Fitting a nanobody to a helical site on a Fido domain

A protein surface that mixes hydrocarbon with charge asks two things of a binder: cover the nonpolar side chains, and leave the charged ones with either a partner or access to water. The target here, a Fido domain-containing protein, poses this problem at a mostly helical site where leucine, valine and alanine lie among glutamates and arginines.

Target sequence: MPEGLTLAEVLELHDRQIARYGGSSGLREPGLLESALAQPTQELFGQARYPSVPAQAAAYLYFISRAHAFVDANKRTALNCALVWLALHGLRLTLTPDEVFDLTLQVAQGHFSLGEVIERFEGAT

Starting nanobody (VHH): DVQLVESGGGLVQPGGSLRLSCAASGDIYIILAMGWYRQAPGKQRELVATIGVLGRTKYADSVKGRFTISRDNAKNTVYLQMNSLRPEDTAVYYCNANVITSSGNIQSYWGQGTLVTVSS

Co-folded model of the target and the binder:
Amino acid sequence: MPEGLTLAEVLELHDRQIARYGGSSGLREPGLLESALAQPTQELFGQARYPSVPAQAAAYLYFISRAHAFVDANKRTALNCALVWLALHGLRLTLTPDEVFDLTLQVAQGHFSLGEVIERFEGAT
Amino acid sequence: DVQLVESGGGLVQPGGSLRLSCAASGDIYIILAMGWYRQAPGKQRELVATIGVLGRTKYADSVKGRFTISRDNAKNTVYLQMNSLRPEDTAVYYCNANVITSSGNIQSYWGQGTLVTVSS
């Protein structure tokens, strides 16, 4: 049974974003990040809360971008977590990374529900 | 387009050390994995070591404990530190990268290879 992305793994992805785009590497709210990372692979009453890999990727994008736990690169990290999760399971979105980043901006601003992000990911894989 | 440039190959005595480098450039959105393969004359190309985007490493059994793969995220560069070299390590070493491009495609790229010769 695949485990989700760990805190250490997500910090590695965050470091890559800071190295590429600049900004401060601080993790301001580690508890918020840990809570966000627990959601995509959560089971409730023995059932996967997000049963498809695209739904799990959407959950990573949604919860990380909205948690805003890092000083900088929150949206870029959320996007990278989602794309990496898909790629590790042999999947890709039919959207370009720039199109997914635009979606991530809207999610961070509260313009999409998690259900809407899931539908977009499932329809684009 | 993506380019991989290897360096660091050469001639070395048994028991010696070499450090290979591979720098990736071009249309790279995410590097999913980078690593090293080798091909000796008359043999099939074989995995030596990889490092994935999440930091996980994998080594061929024949090199465990002697070779170490590492990376510099700022330079999109992967390194292979090769210690305790043996004549059977003689091969052309190829860098490989699996990337997500700006179009969202997952693509695999190879370098041109760098020769390592371990000779008594």

All structures and effects described here come from computation, not from experiment. Residues are numbered sequentially along each chain, without an antibody numbering scheme. Each variant is compared with its parent, the best design up to that point.

In the starting model, Y29, I30 and L32 of the binder's CDR1 loop and V53 and L54 of CDR2 lie against largely nonpolar surface. Binder R56 and framework R71 form salt bridges with target E9 and E12, respectively, while CDR3 reaches target A87 and R92.

Variant 1. I100F+S103D, both in CDR3, is expected to hurt badly. In the parent, I100 only grazes target L83, A87 and P97, and S103 makes slight contact with target R92, T96 and P97. The variant cannot be placed reliably on the target, so there are no new contacts to read. The aromatic ring may be too bulky or the carboxylate poorly placed, but the two cannot be judged separately.

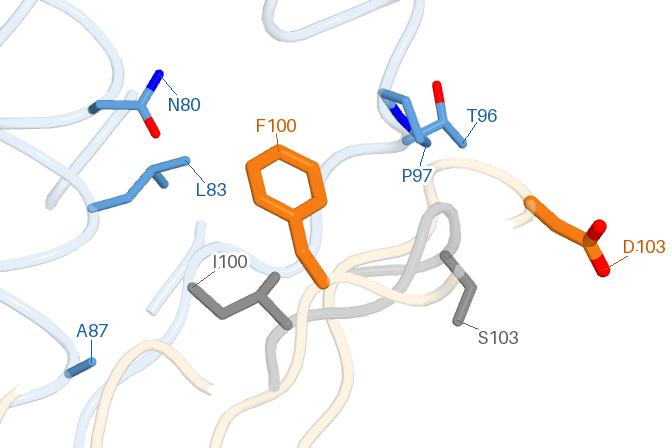
I100F+S103D near target L83, A87, T96 and P97, with old side chains in gray, new ones in orange and target residues in blue. These views use one predicted model apiece and draw its polar contacts as dashes; the description keeps to bonds found in a majority of the models.

Variant 2. I30F+L32A+S103R is also expected to hurt greatly. The parent's I30 rests on target N80, L83 and V84, and its L32 covers target A87. With no dependable pose for the variant, the cause is a matter of inference: phenylalanine may crowd the helix, alanine may fall short of it, and the new arginine may repel target R92.

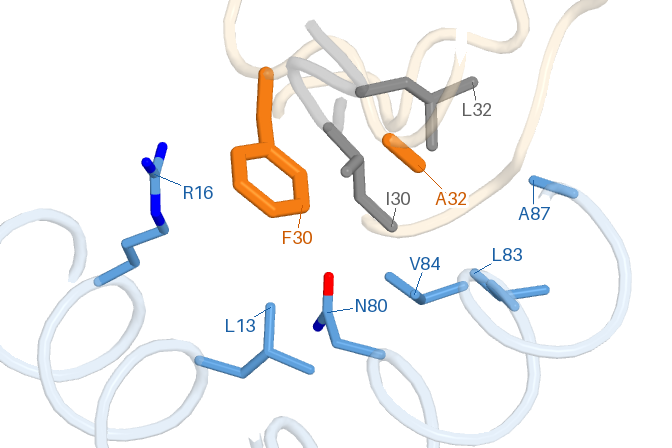
I30F+L32A with target N80, L83, V84 and A87.

Variant 3. For L32I+V53Q+G104E, one substitution in each CDR, the expected harm is large. Binder L32 and V53 originally meet target A87 and V84, and the backbone of binder G104 hydrogen-bonds to target R92. No convincing complex emerges afterward. Isoleucine shifts a branch toward the backbone, glutamine brings an amide to nonpolar surface, and glutamate restricts a flexible glycine site, any of which could spoil the fit.

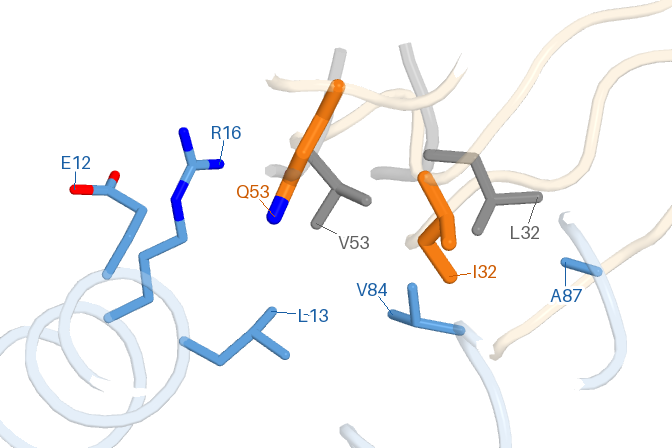
L32I+V53Q beside target L13, R16, V84 and A87.

Variant 4. L32S+S102G is expected to hurt severely. The parent holds L32 against target A87, whereas S102 in CDR3 merely brushes target T96 and P97. The variant's placement is uncertain. Losing the leucine's nonpolar cover is a plausible cause, consistent with variants 2 and 3, although glycine could also loosen CDR3.

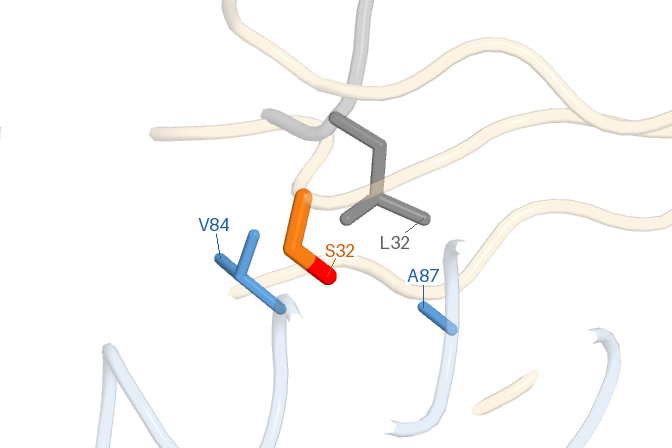
L32S next to target V84 and A87.

Variant 5. S103T+N105D is expected to make little difference, so the parent stays. Both CDR3 positions begin with only marginal contact to target R92. Afterward, T103 hydrogen-bonds to it through the backbone and D105 forms a salt bridge with it. These additions bring no net gain, perhaps because exposed polar groups must give up water in order to pair.

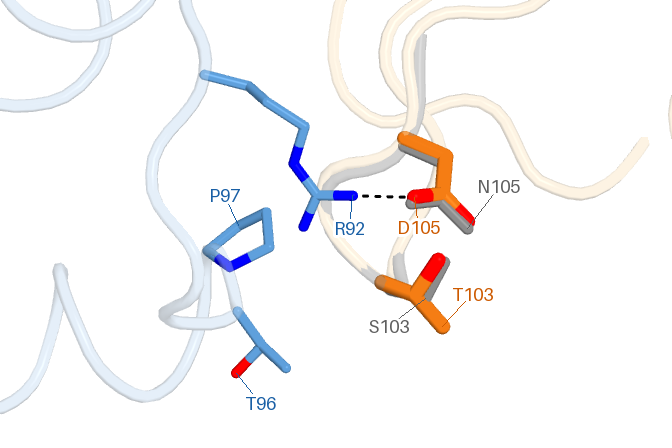
S103T+N105D with target R92, T96 and P97.

Variant 6. I28V+R56N+I106V is expected neither to help nor to hurt, and is not kept. Binder position 28 in CDR1 loses its backbone hydrogen bond to target R20, position 56 its salt bridge to target E9, and position 106 in CDR3 its contact with target A87. Binder Y29 and L54 also lose some packing, while N105 gains a hydrogen bond to target R92. The lost contacts appear to be dispensable or compensated.

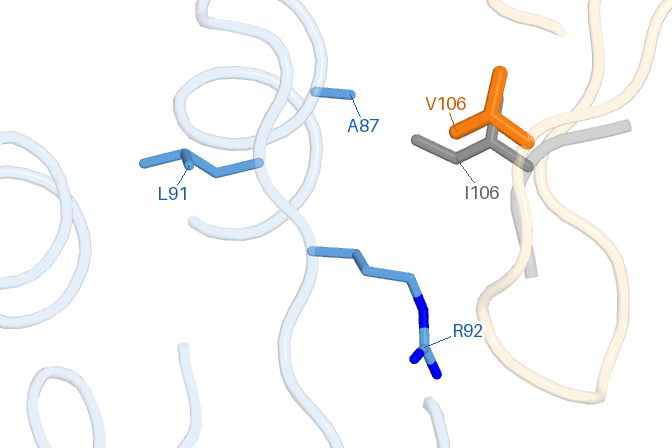
I106V near target A87, L91 and R92.

Variant 7. Y29W+I31V+I100V is expected to hurt a great deal. The parent's Y29 lies on target L79, L83 and P97 and makes a backbone hydrogen bond to target R20, whereas I31 in CDR1 and I100 in CDR3 touch the target only lightly. The variant has no trustworthy pose. The larger tryptophan ring is a reasonable suspect, though shortening the isoleucines could also alter the loops.

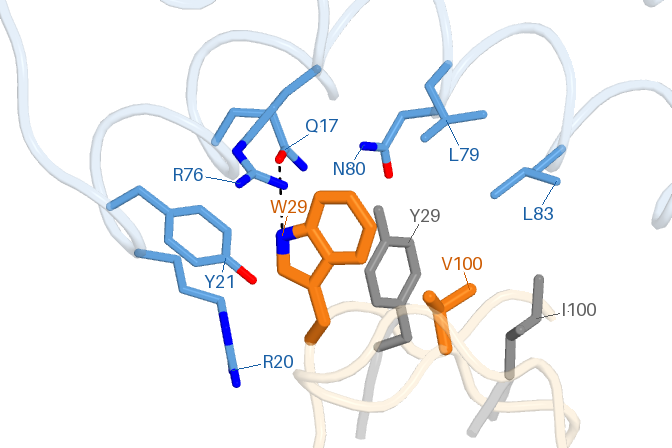
Y29W+I100V among target R20, R76, L79, N80 and L83.

Variant 8. Heavy harm is expected from L54K+R56N, both in CDR2. In the parent, L54 nestles among target L5, E9, L13, V84 and L88, and R56 pairs with target E9. The variant finds no clear position on the target. Since R56N is tolerated within variant 6, the likelier problem is the lysine, whose charge would be costly to bury in a mostly hydrophobic patch.

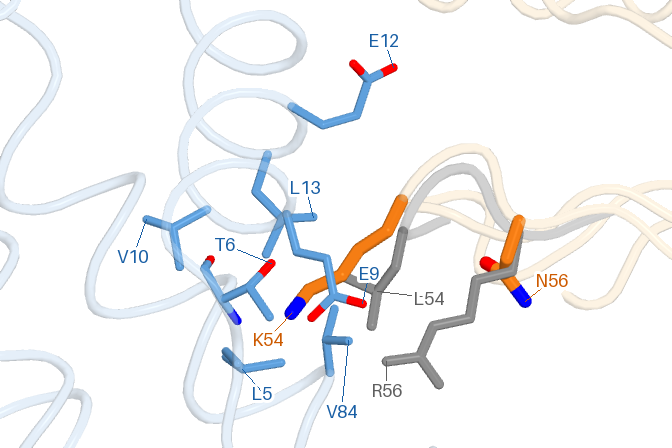
L54K+R56N, with the variant laid onto the parent's pose, near target L5, E9, L13 and V84.

Variant 9. T57I+N105D is expected to help, and this design becomes the parent. Position 57 in CDR2 has no persistent target contact as either residue, while D105 turns a glancing approach to target R92 into a salt bridge. That bridge is the visible gain, but it also forms in the neutral variant 5. An indirect benefit from T57I, or an offsetting cost from S103T earlier, could account for the difference.

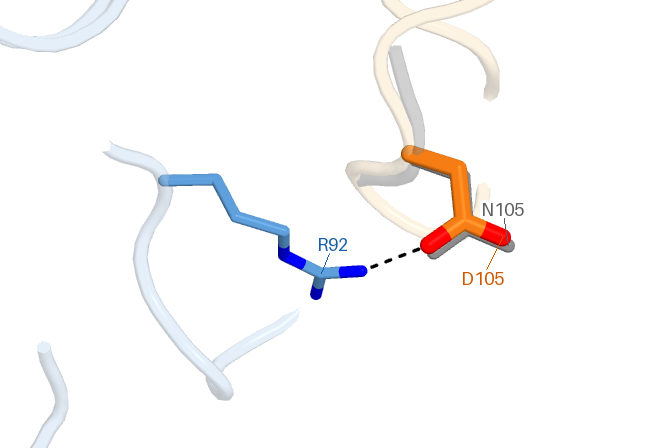
N105D beside target R92.

Variant 10. With I30L+S102K+D105N, the substitutions are again expected to help, and they carry forward. Binder L30 keeps the contact with target N80 but exchanges target L83 and V84 for R16. Its neighbor Y29 leaves target L79, settles against target N80 and hydrogen-bonds to both R76 and N80. Meanwhile, binder V53 loses contact with target R16, K102 stays peripheral, and the return to N105 removes the salt bridge. A better seating of CDR1 may outweigh those losses, though I30L is not tested alone.

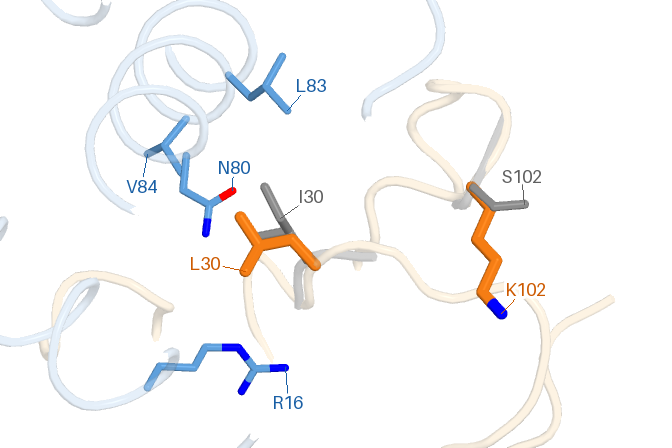
I30L+S102K, shown with target R16, N80, L83 and V84.

Variant 11. Y29W+V53T is expected to hurt sharply. The parent's Y29 combines its new hydrogen bonds with packing against target N80, L83 and P97, and its V53 sits on target L13 and V84. The modelled complex becomes unreliable. Tryptophan is larger than tyrosine and lacks its hydroxyl, while threonine puts a hydroxyl on nonpolar surface, so either could be responsible.

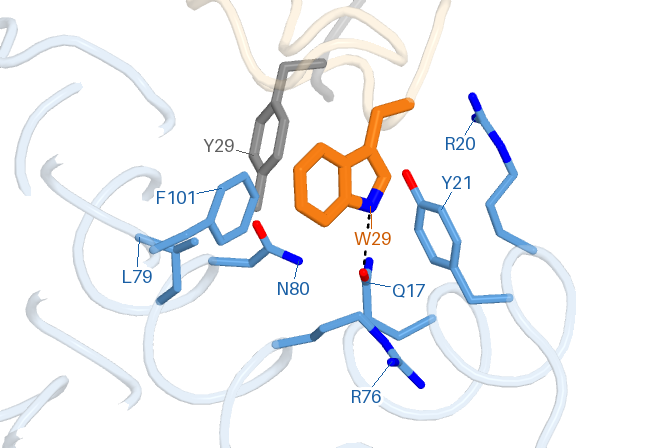
Y29W amid target R20, Y21, R76, L79 and N80.

Variant 12. L30I+L32S+G55N is expected to do serious harm. In the parent, L30 contacts target R16 and N80, L32 covers target A87, and G55 in CDR2 skims target E12. No credible pose shows what replaces these contacts. Every variant that replaces L32 has fared poorly, which suggests that this leucine matters, although other substitutions always accompany its loss.

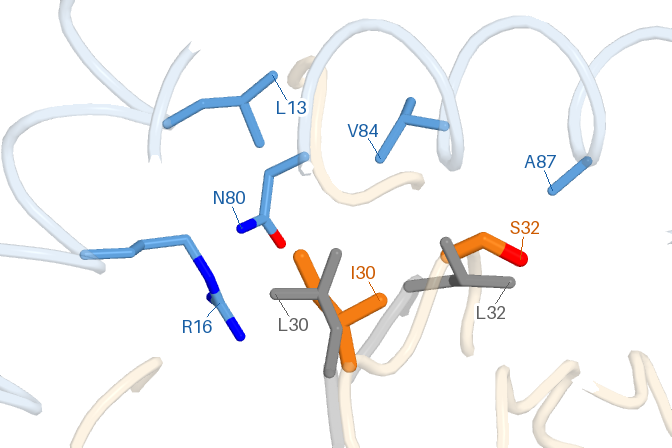
L30I+L32S with target R16, N80, V84 and A87.

Variant 13. R56K+N105D is expected to help and gives the next parent. The lysine in CDR2 does not maintain the arginine's salt bridge to target E9, while the aspartate in CDR3 restores the bridge to target R92. Together with variants 6 and 9, this suggests that pairing with target R92 is the more useful interaction, although the lysine's own contribution is unresolved.

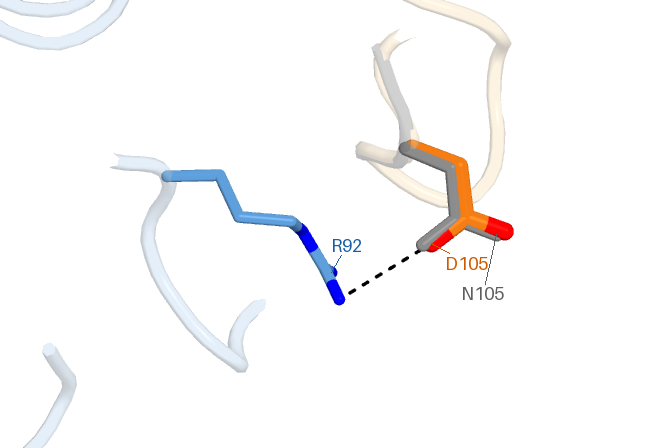
N105D and target R92.

Variant 14. G55K+D105L+I106V is expected to hurt substantially. Binder K55 gains packing and a salt bridge with target E12, but L105 cannot pair with target R92 and V106 no longer reaches target A87. Farther away, binder L30 loses target N80, V53 trades target L13 for R16, and framework A74 loses a backbone hydrogen bond to target R20. The new ion pair apparently cannot repay such widespread losses.

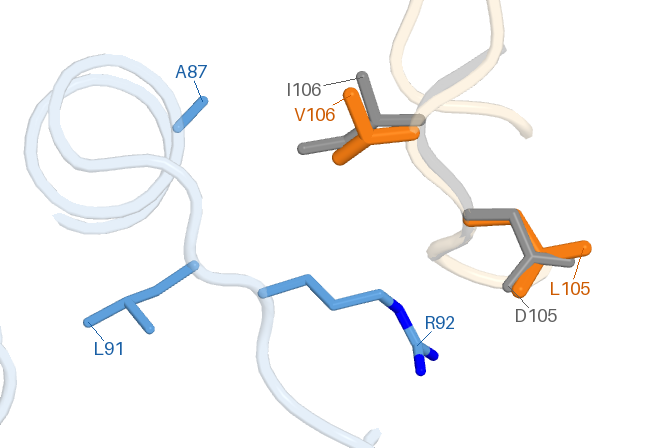
D105L+I106V near target A87, L91 and R92.

Variant 15. Y29M+L54S is expected to hurt greatly. The parent's Y29 engages target R76, N80, L83 and P97, and its L54 rests on target L5, E9, L13 and V84. Neither replacement holds a lasting contact, and the nanobody adopts a different pose. Methionine lacks the ring and hydroxyl, and serine is small and polar, so the variant probably loses anchors in both CDR1 and CDR2.

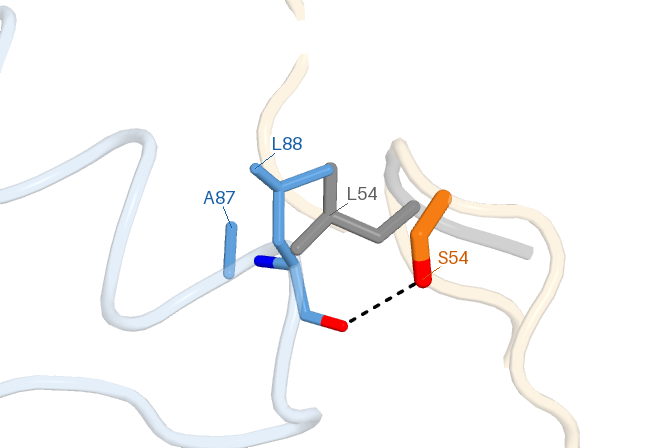
L54S near target A87 and L88, with the parent laid onto the variant's pose.

The best design overall is variant 13, which carries I30L+R56K+T57I+S102K+N105D relative to the start. It is predicted to be far better than the starting nanobody, and its interface is modelled with confidence.

Final nanobody: DVQLVESGGGLVQPGGSLRLSCAASGDIYLILAMGWYRQAPGKQRELVATIGVLGKIKYADSVKGRFTISRDNAKNTVYLQMNSLRPEDTAVYYCNANVITKSGDIQSYWGQGTLVTVSS

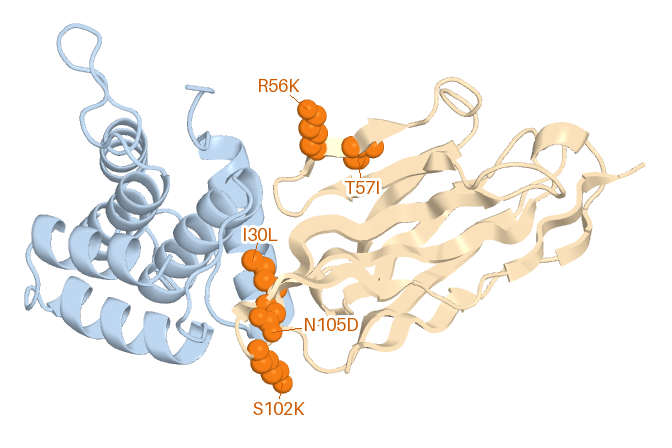
The final complex, with the target in pale blue, the binder in pale orange and side chains that differ from the start as orange spheres.

For this target, the predictions favor a closely fitted nonpolar center. In CDR1, that means tyrosine at 29 to pack and hydrogen-bond around target R76 and N80, leucine at 30 against target R16 and N80, and leucine at 32 over target A87. In CDR2, it means valine at 53 and leucine at 54 on the patch around target L13 and V84.

Around that center, the favored design uses mainly polar contacts. Framework R71 pairs with target E12, framework N73 and N76 hydrogen-bond to target R16, and framework A74 makes a backbone hydrogen bond to target R20. In CDR3, G104 and an aspartate at 105 engage target R92, while I106 adds packing on target A87. The salt bridge from binder position 56 appears optional.

The predictions disfavor variants with larger aromatics at binder positions 29, 30 or 100, a replacement for L32, or polar side chains at 53 and 54, and they do not reward a new salt bridge gained alongside broad packing losses. Because every variant combines substitutions, these preferences at single positions remain inferences.